Scientist: The target is a protein from unclassified Chloroflexota that contains a glutamyl-tRNA reductase dimerisation domain. Our antibody Fv sits against two of its helices and a neighbouring loop.

The target sequence is: MLSEAIEEIHRGYQMAEDRRQAELRRRAGVRQLDSFLLQVENLIEGRHAAIPESLMDEIMRFVRPVSRKLHRVLSRNVTRDPVRVLDVLFDAQELLRARQPRLAA

The starting antibody is: VH: QVQLVQSGAEVKKPGSSVKVSCKASGGSYDSVLQSWVRQAPGQGLEYLGYILFLRLFTRYNQKFKGRVTITADKSTSTAYMELSSLRSEDTAVYYCAREVLIGWSDDGPNYWGQGTMVTVSS VL: DVVMTQSPLSLPVTLGQPASISCRSSQSLLDFSGENLLYWFQQRPGQSPRRLIYKASNRDSGVPDRFSGSGSGTDFTLKISRVEAEDVGVYYCMQTIQPPTTFGQGTKLEIK

Folding the sequences together gives this model.
Amino acid sequence: MLSEAIEEIHRGYQMAEDRRQAELRRRAGVRQLDSFLLQVENLIEGRHAAIPESLMDEIMRFVRPVSRKLHRVLSRNVTRDPVRVLDVLFDAQELLRARQPRLAA
Amino acid sequence: QVQLVQSGAEVKKPGSSVKVSCKASGGSYDSVLQSWVRQAPGQGLEYLGYILFLRLFTRYNQKFKGRVTITADKSTSTAYMELSSLRSEDTAVYYCAREVLIGWSDDGPNYWGQGTMVTVSS
Amino acid sequence: DVVMTQSPLSLPVTLGQPASISCRSSQSLLDFSGENLLYWFQQRPGQSPRRLIYKASNRDSGVPDRFSGSGSGTDFTLKISRVEAEDVGVYYCMQTIQPPTTFGQGTKLEIK
Repeated sequence: MLSEAIEEIHRGYQMAEDRRQAELRRRAGVRQLDSFLLQVENLIEGRHAAIPESLMDEIMRFVRPVSRKLHRVLSRNVTRDPVRVLDVLFDAQELLRARQPRLAA
Repeated sequence: QVQLVQSGAEVKKPGSSVKVSCKASGGSYDSVLQSWVRQAPGQGLEYLGYILFLRLFTRYNQKFKGRVTITADKSTSTAYMELSSLRSEDTAVYYCAREVLIGWSDDGPNYWGQGTMVTVSS
Repeated sequence: DVVMTQSPLSLPVTLGQPASISCRSSQSLLDFSGENLLYWFQQRPGQSPRRLIYKASNRDSGVPDRFSGSGSGTDFTLKISRVEAEDVGVYYCMQTIQPPTTFGQGTKLEIK
């Protein structure tokens, strides 16, 4: 009886800590996506024909765990067209929003 | 071959809003960037913002944030610029300009509308 | 905001003589690929603006070869080798390196 109650309190603490860590990761992911959007928008306003290779690599690394389909679209964008990358980032944003548990209502 | 035709001149009172249209005749592309630029009488050019037709993505000059709204209707190849909370300082000719972002070089067509005079007076 | 400063603001020129318009930016317009994000526009009296030069030195289609652009970083020049009557108007430089897009004040070219 008493030892079961202690284990239940510990389990409750662990679940709360897991939720806190998940929220921190989610906020970090949202900030990174916003940073990518801003950088690509600046390149479009500047009329750049291509995204820098280093930025493209960062975006692809970010998108890979979000969607294999979107990562494949980026890998086929051999010209690194900023307009196409922007389109993928908006799709990734929609996927991230759909995965938020508190938005399931 | 693309022509941009803007809506007619408007006279507005301070505090009201104006919505200027810009219809393209001729080609229609997903990678169309359409800008809005204004020119007060006897003054230079001032950039308001743009719309990219692919996702109707917009970006505004922060000077006008909260007062300017740019929209488009892809089915009619028409863009709109709405400026709210008008002041006498907003009296200007408003231009739309279109660019097609093609390939490696951004030397696409630079088409400008004829301009729309907006006069704000009490 | 990137400030674009043109000189002169008024430029009277004799027909057939050269003209030179300066544009200076408050920061470098050179991007990661080595291109200068600087554009030149012409506005003839009573008309809408027209792009003449893109990315500092490239003439748009249909622009006479008497127009040329040069410069890099913060200092740019538009030159007209032999001014013609149709060149009367106001010339603007524009940058896109850093939002918002900004223009110079304009240079009014007139025939003396």

Colleague: All the structures and binding effects here are computed, not measured. H: and L: mark the antibody's heavy and light chains, each numbered sequentially, and residues without a prefix belong to the target.

Scientist: With the starting design as the current lead, should H:R55->E/H:E99->D be avoided?

Colleague: Yes, predicted binding drops sharply. H:R55 in CDR-H2 forms salt bridges with D87 and D91 and rests against F90, while H:E99 in CDR-H3 pairs with R47. The variant cannot be placed reliably, but glutamate probably repels those acids, and the shorter aspartate may not reach R47.

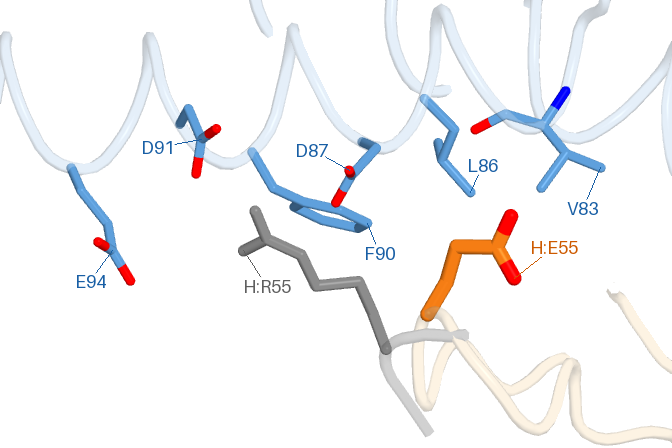
H:R55->E is overlaid on the earlier pose near D87, F90 and D91, with the old side chain gray, the new one orange and target residues blue. Each close-up shows one of several predicted models, with close polar atoms joined by dashes; the text counts only contacts that most of the models share.

Scientist: Tell me whether H:S31->T/H:L52->W binds better or worse than the current lead.

Colleague: Far worse, by prediction. H:S31 in CDR-H1 has no stable contact, and H:L52 in CDR-H2 lies against V83. No dependable pose emerges. Tryptophan may be too bulky for leucine's space, though the two mutations aren't separated.

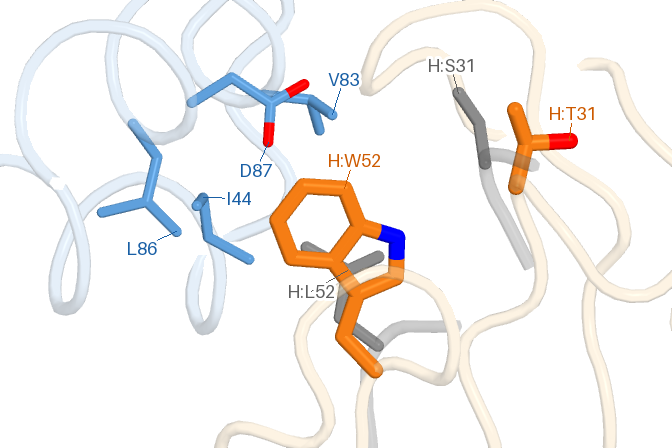
H:S31->T/H:L52->W is shown with I44, V83, L86 and D87.

Scientist: True or false: H:G103->Y/L:D31->L changes binding very little.

Colleague: False; modelled binding deteriorates badly, and the pose becomes uncertain. L:D31 in CDR-L1 touches H48 and hydrogen-bonds to it, a bond leucine's side chain cannot make. H:G103 has no consistent contact, but tyrosine could crowd or stiffen CDR-H3.

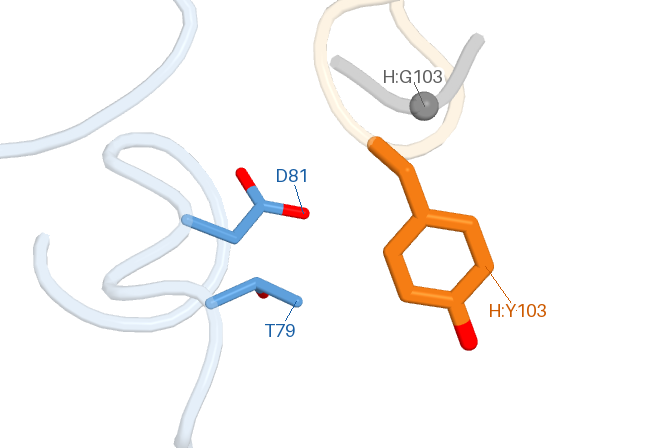
H:G103->Y is shown near T79 and D81.

Scientist: Gain, loss or no change from H:F57->L/H:R59->H?

Colleague: A predicted loss. In CDR-H2, H:F57 covers E41, L86 and F90, whereas leucine reaches only E41. H:R59 forms salt bridges with E41 and E45 and hydrogen-bonds to N42 and the E41 backbone. Histidine, shorter and mostly uncharged, merely grazes E45. New packing of H:L101 against V83 apparently doesn't compensate.

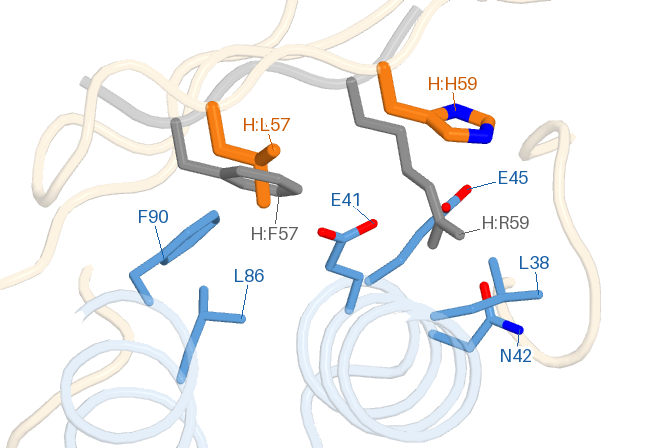
H:F57->L/H:R59->H is shown with E41, N42, E45, L86 and F90.

Scientist: I only have budget for designs that improve binding. Does H:D106->W/L:K55->D qualify?

Colleague: It doesn't; computed binding goes down. H:D106 in CDR-H3 lies against R47, and tryptophan extends that contact to H48. But L:K55 in CDR-L2 donates a hydrogen bond to the R47 backbone, and aspartate finds no lasting partner. That loss may outweigh the added packing.

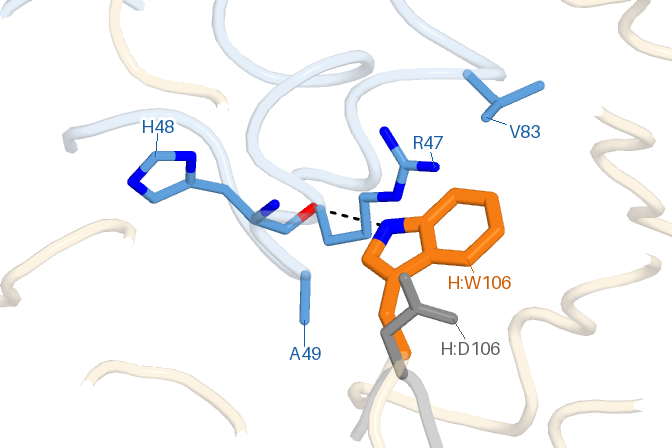
H:D106->W is shown beside R47, H48 and A49.

Scientist: Does the L:F32->I/L:L37->Y design lose affinity?

Colleague: Yes, much of the predicted affinity is lost. In CDR-L1, L:F32 nestles against L43, H48 and P52, and L:L37 against G46 and H48. Without a trustworthy new pose, I can only infer that isoleucine covers less surface or that tyrosine fits poorly against the loop.

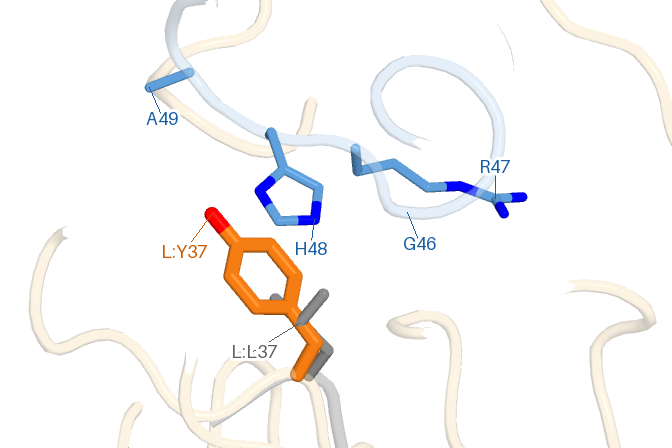
L:L37->Y is shown with G46, R47, H48 and A49.

Scientist: Should H:F57->W/H:E99->S be avoided?

Colleague: Yes, expected binding falls steeply, and the antibody has no clear placement. Serine cannot replace the salt bridge from H:E99 to R47, and tryptophan may overfill phenylalanine's place by E41, L86 and F90. Either could be responsible.

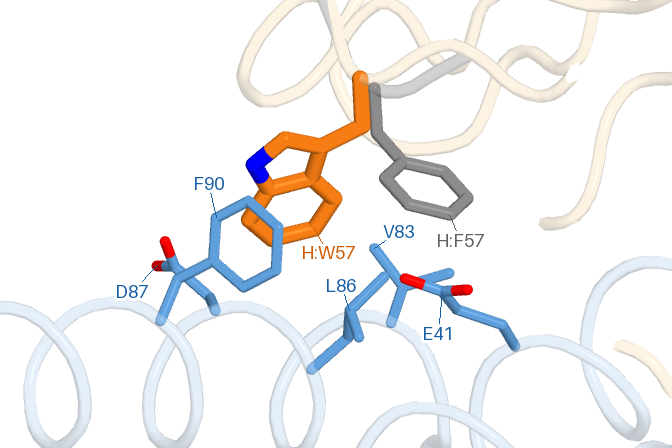
H:F57->W is shown near E41, L86 and F90.

Scientist: Tell me whether H:R59->H/L:L37->Q leaves binding better or worse.

Colleague: Much worse in the prediction, with no reliable pose to inspect. Histidine presumably gives up arginine's network with E41, N42 and E45, while polar glutamine may sit less well than leucine against G46 and H48.

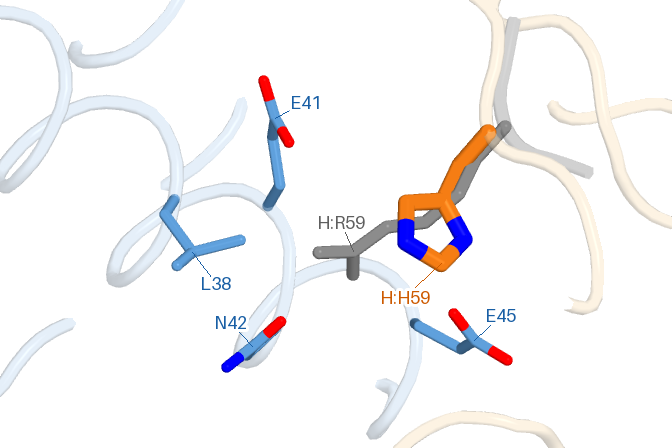
H:R59->H is shown with L38, E41, N42 and E45.

Scientist: True or false: compared with the current lead, H:F57->G/L:L37->F makes little difference.

Colleague: False; predicted binding deteriorates. L:F37 keeps leucine's contacts with G46 and H48, but H:G57 has no side chain to meet E41, L86 or F90. That gap seems the likelier cause, even though H:L52 gains contact with I44 and L:T96 a hydrogen bond to the G46 backbone.

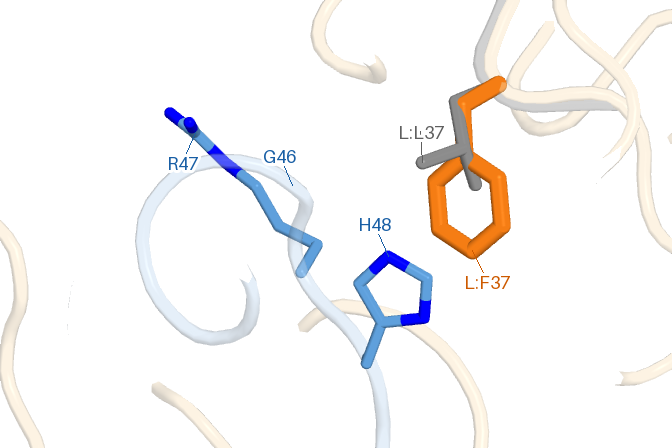
L:L37->F is shown beside G46, R47 and H48.

Scientist: Gain, loss or no change from H:S31->G/H:F57->H?

Colleague: A predicted gain, so both mutations enter the current lead. H:H57 gives up L86 but still lies against E41 and F90, and now hydrogen-bonds to E41. A polar ring plausibly suits this border between acidic and aromatic surface. Neither H:S31 nor H:G31 makes a stable contact, though glycine could help indirectly.

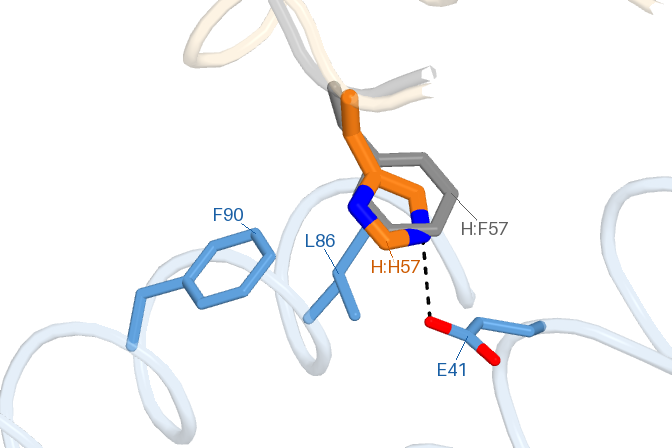
H:F57->H is shown with E41, L86 and F90.

Scientist: Does H:I102->E/H:G103->A qualify for my improvements-only budget?

Colleague: It doesn't; modelled binding goes down. In CDR-H3, neither H:I102 nor H:E102 engages the target consistently. H:G103 brushes A49 and D81, whereas alanine settles against T79, and H:L101 packs more closely with V83. These contacts don't explain the decline.

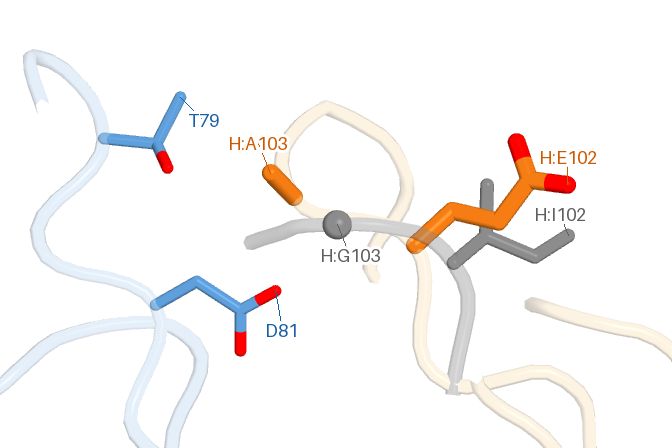
H:I102->E/H:G103->A is shown near T79 and D81.

Scientist: Does the H:L101->V/H:I102->E design lose affinity?

Colleague: No, it gains predicted affinity and becomes the current lead. Valine, like leucine, only skims I44, R47 and V83. But where H:I102 has no lasting contact, H:E102 lies against V83 and R84 and forms a salt bridge with R84. The H:G103 backbone also gains a hydrogen bond to D81. The same glutamate finds no partner in the previous design, so its reach probably depends on its neighbours.

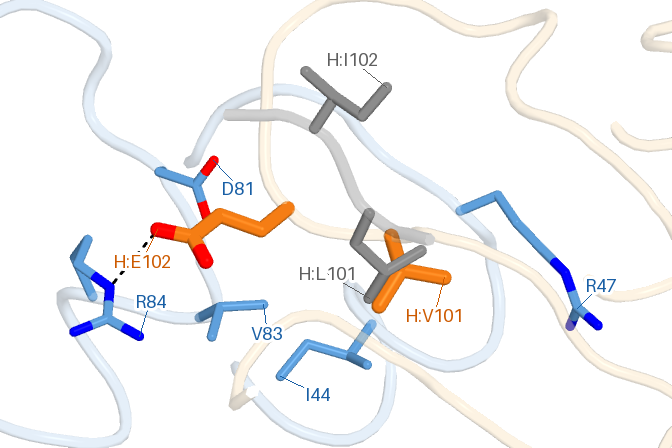
H:L101->V/H:I102->E is shown with I44, R47, D81, V83 and R84.

Scientist: Should H:H57->T/H:G103->A be avoided?

Colleague: Yes, computed binding drops. Threonine keeps F90 but loses E41, and alanine trades the backbone hydrogen bond to D81 for packing against A49 and D81. Elsewhere, contacts appear with I44, I51 and G46, while L:P99 leaves N42 and L:T101 loses its backbone bond to E45. The lost hydrogen bonds may matter most.

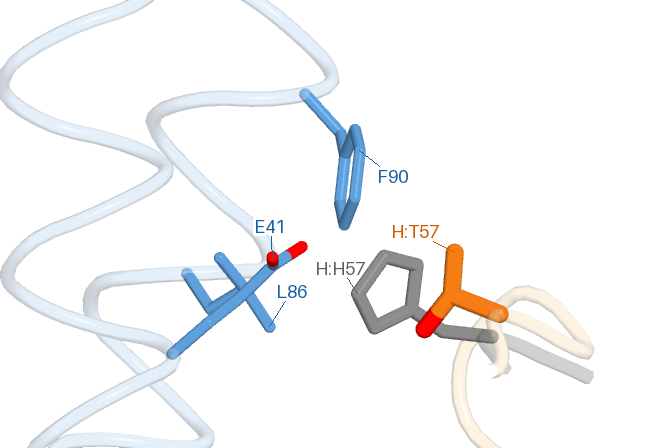
H:H57->T is shown near E41, L86 and F90.

Scientist: Tell me whether H:H57->P/H:W104->D binds better or worse than the current lead.

Colleague: Far worse, as modelled. Proline retains F90 but not E41, and aspartate loses H:W104's light touch on A49. Although L:T96 gains a bond to G46, H:L54 leaves L86, and H:R55 and H:R59 lose their hydrogen bonds to the D87 and E41 backbones. That pattern suggests proline distorts CDR-H2.

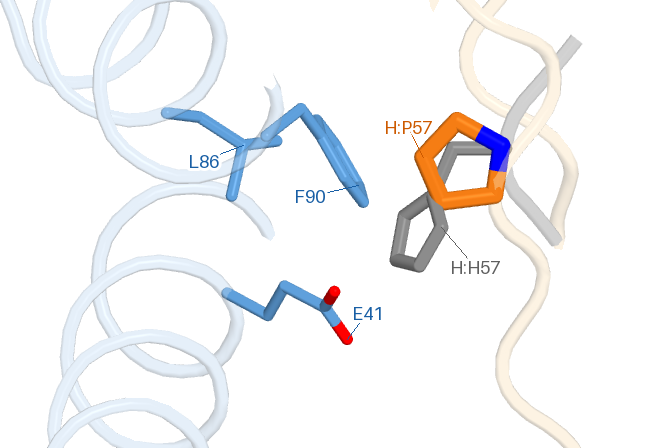
H:H57->P is shown beside E41, L86 and F90.

Scientist: True or false: H:G103->A/H:W104->G changes binding very little.

Colleague: False; expected binding deteriorates. Alanine keeps the backbone bond to D81 and adds packing there, while glycine loses only tryptophan's faint contact with A49. The contacts explain little, so altered flexibility in CDR-H3 is just a possibility.

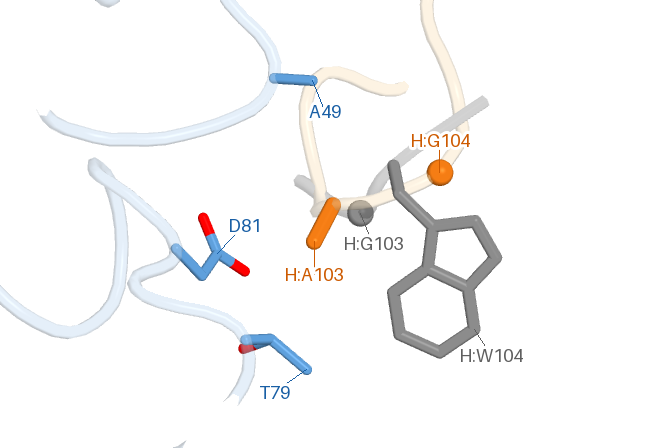
H:G103->A/H:W104->G is shown with A49, T79 and D81.

Scientist: Which design is best overall?

Colleague: The one carrying H:S31->G/H:F57->H/H:L101->V/H:I102->E. It is predicted to bind far better than the starting antibody, with moderate confidence in its interface.

Its sequence is: VH: QVQLVQSGAEVKKPGSSVKVSCKASGGSYDGVLQSWVRQAPGQGLEYLGYILFLRLHTRYNQKFKGRVTITADKSTSTAYMELSSLRSEDTAVYYCAREVVEGWSDDGPNYWGQGTMVTVSS VL: DVVMTQSPLSLPVTLGQPASISCRSSQSLLDFSGENLLYWFQQRPGQSPRRLIYKASNRDSGVPDRFSGSGSGTDFTLKISRVEAEDVGVYYCMQTIQPPTTFGQGTKLEIK

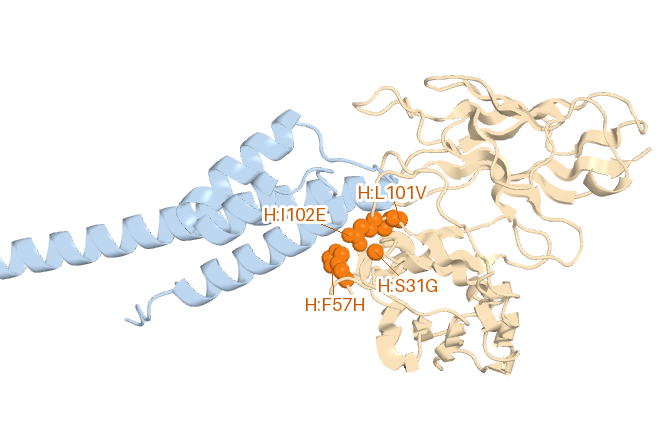
The final complex shows the target in pale blue and the antibody in pale orange, with side chains that differ from the start as orange spheres.

Scientist: So what does this target want from a binder?

Colleague: The predictions favor long, complementary charged side chains: H:R55 for D87 and D91, H:R59 for E41 and E45, H:E99 for R47, and H:E102 for R84, which also pairs with H:D30. Among these, they favor a polar ring, H:H57, between E41 and F90, and an aliphatic H:L54 against V83 and L86. H:E102 reaches its partner when flanked by compact H:V101 and flexible H:G103.

On the light chain, the favored arrangement has L:D31 hydrogen-bonding to H48, aromatic L:F32 against H48 and P52, nonpolar L:L37 against G46, and L:T101 hydrogen-bonding to E45.

The predictions argue against reversing or shortening the charged side chains, putting tryptophan at H:L52 or proline at H:H57, and replacing H:G103 or H:W104. Every design changes two residues at once, however, so these preferences for individual positions remain inferences.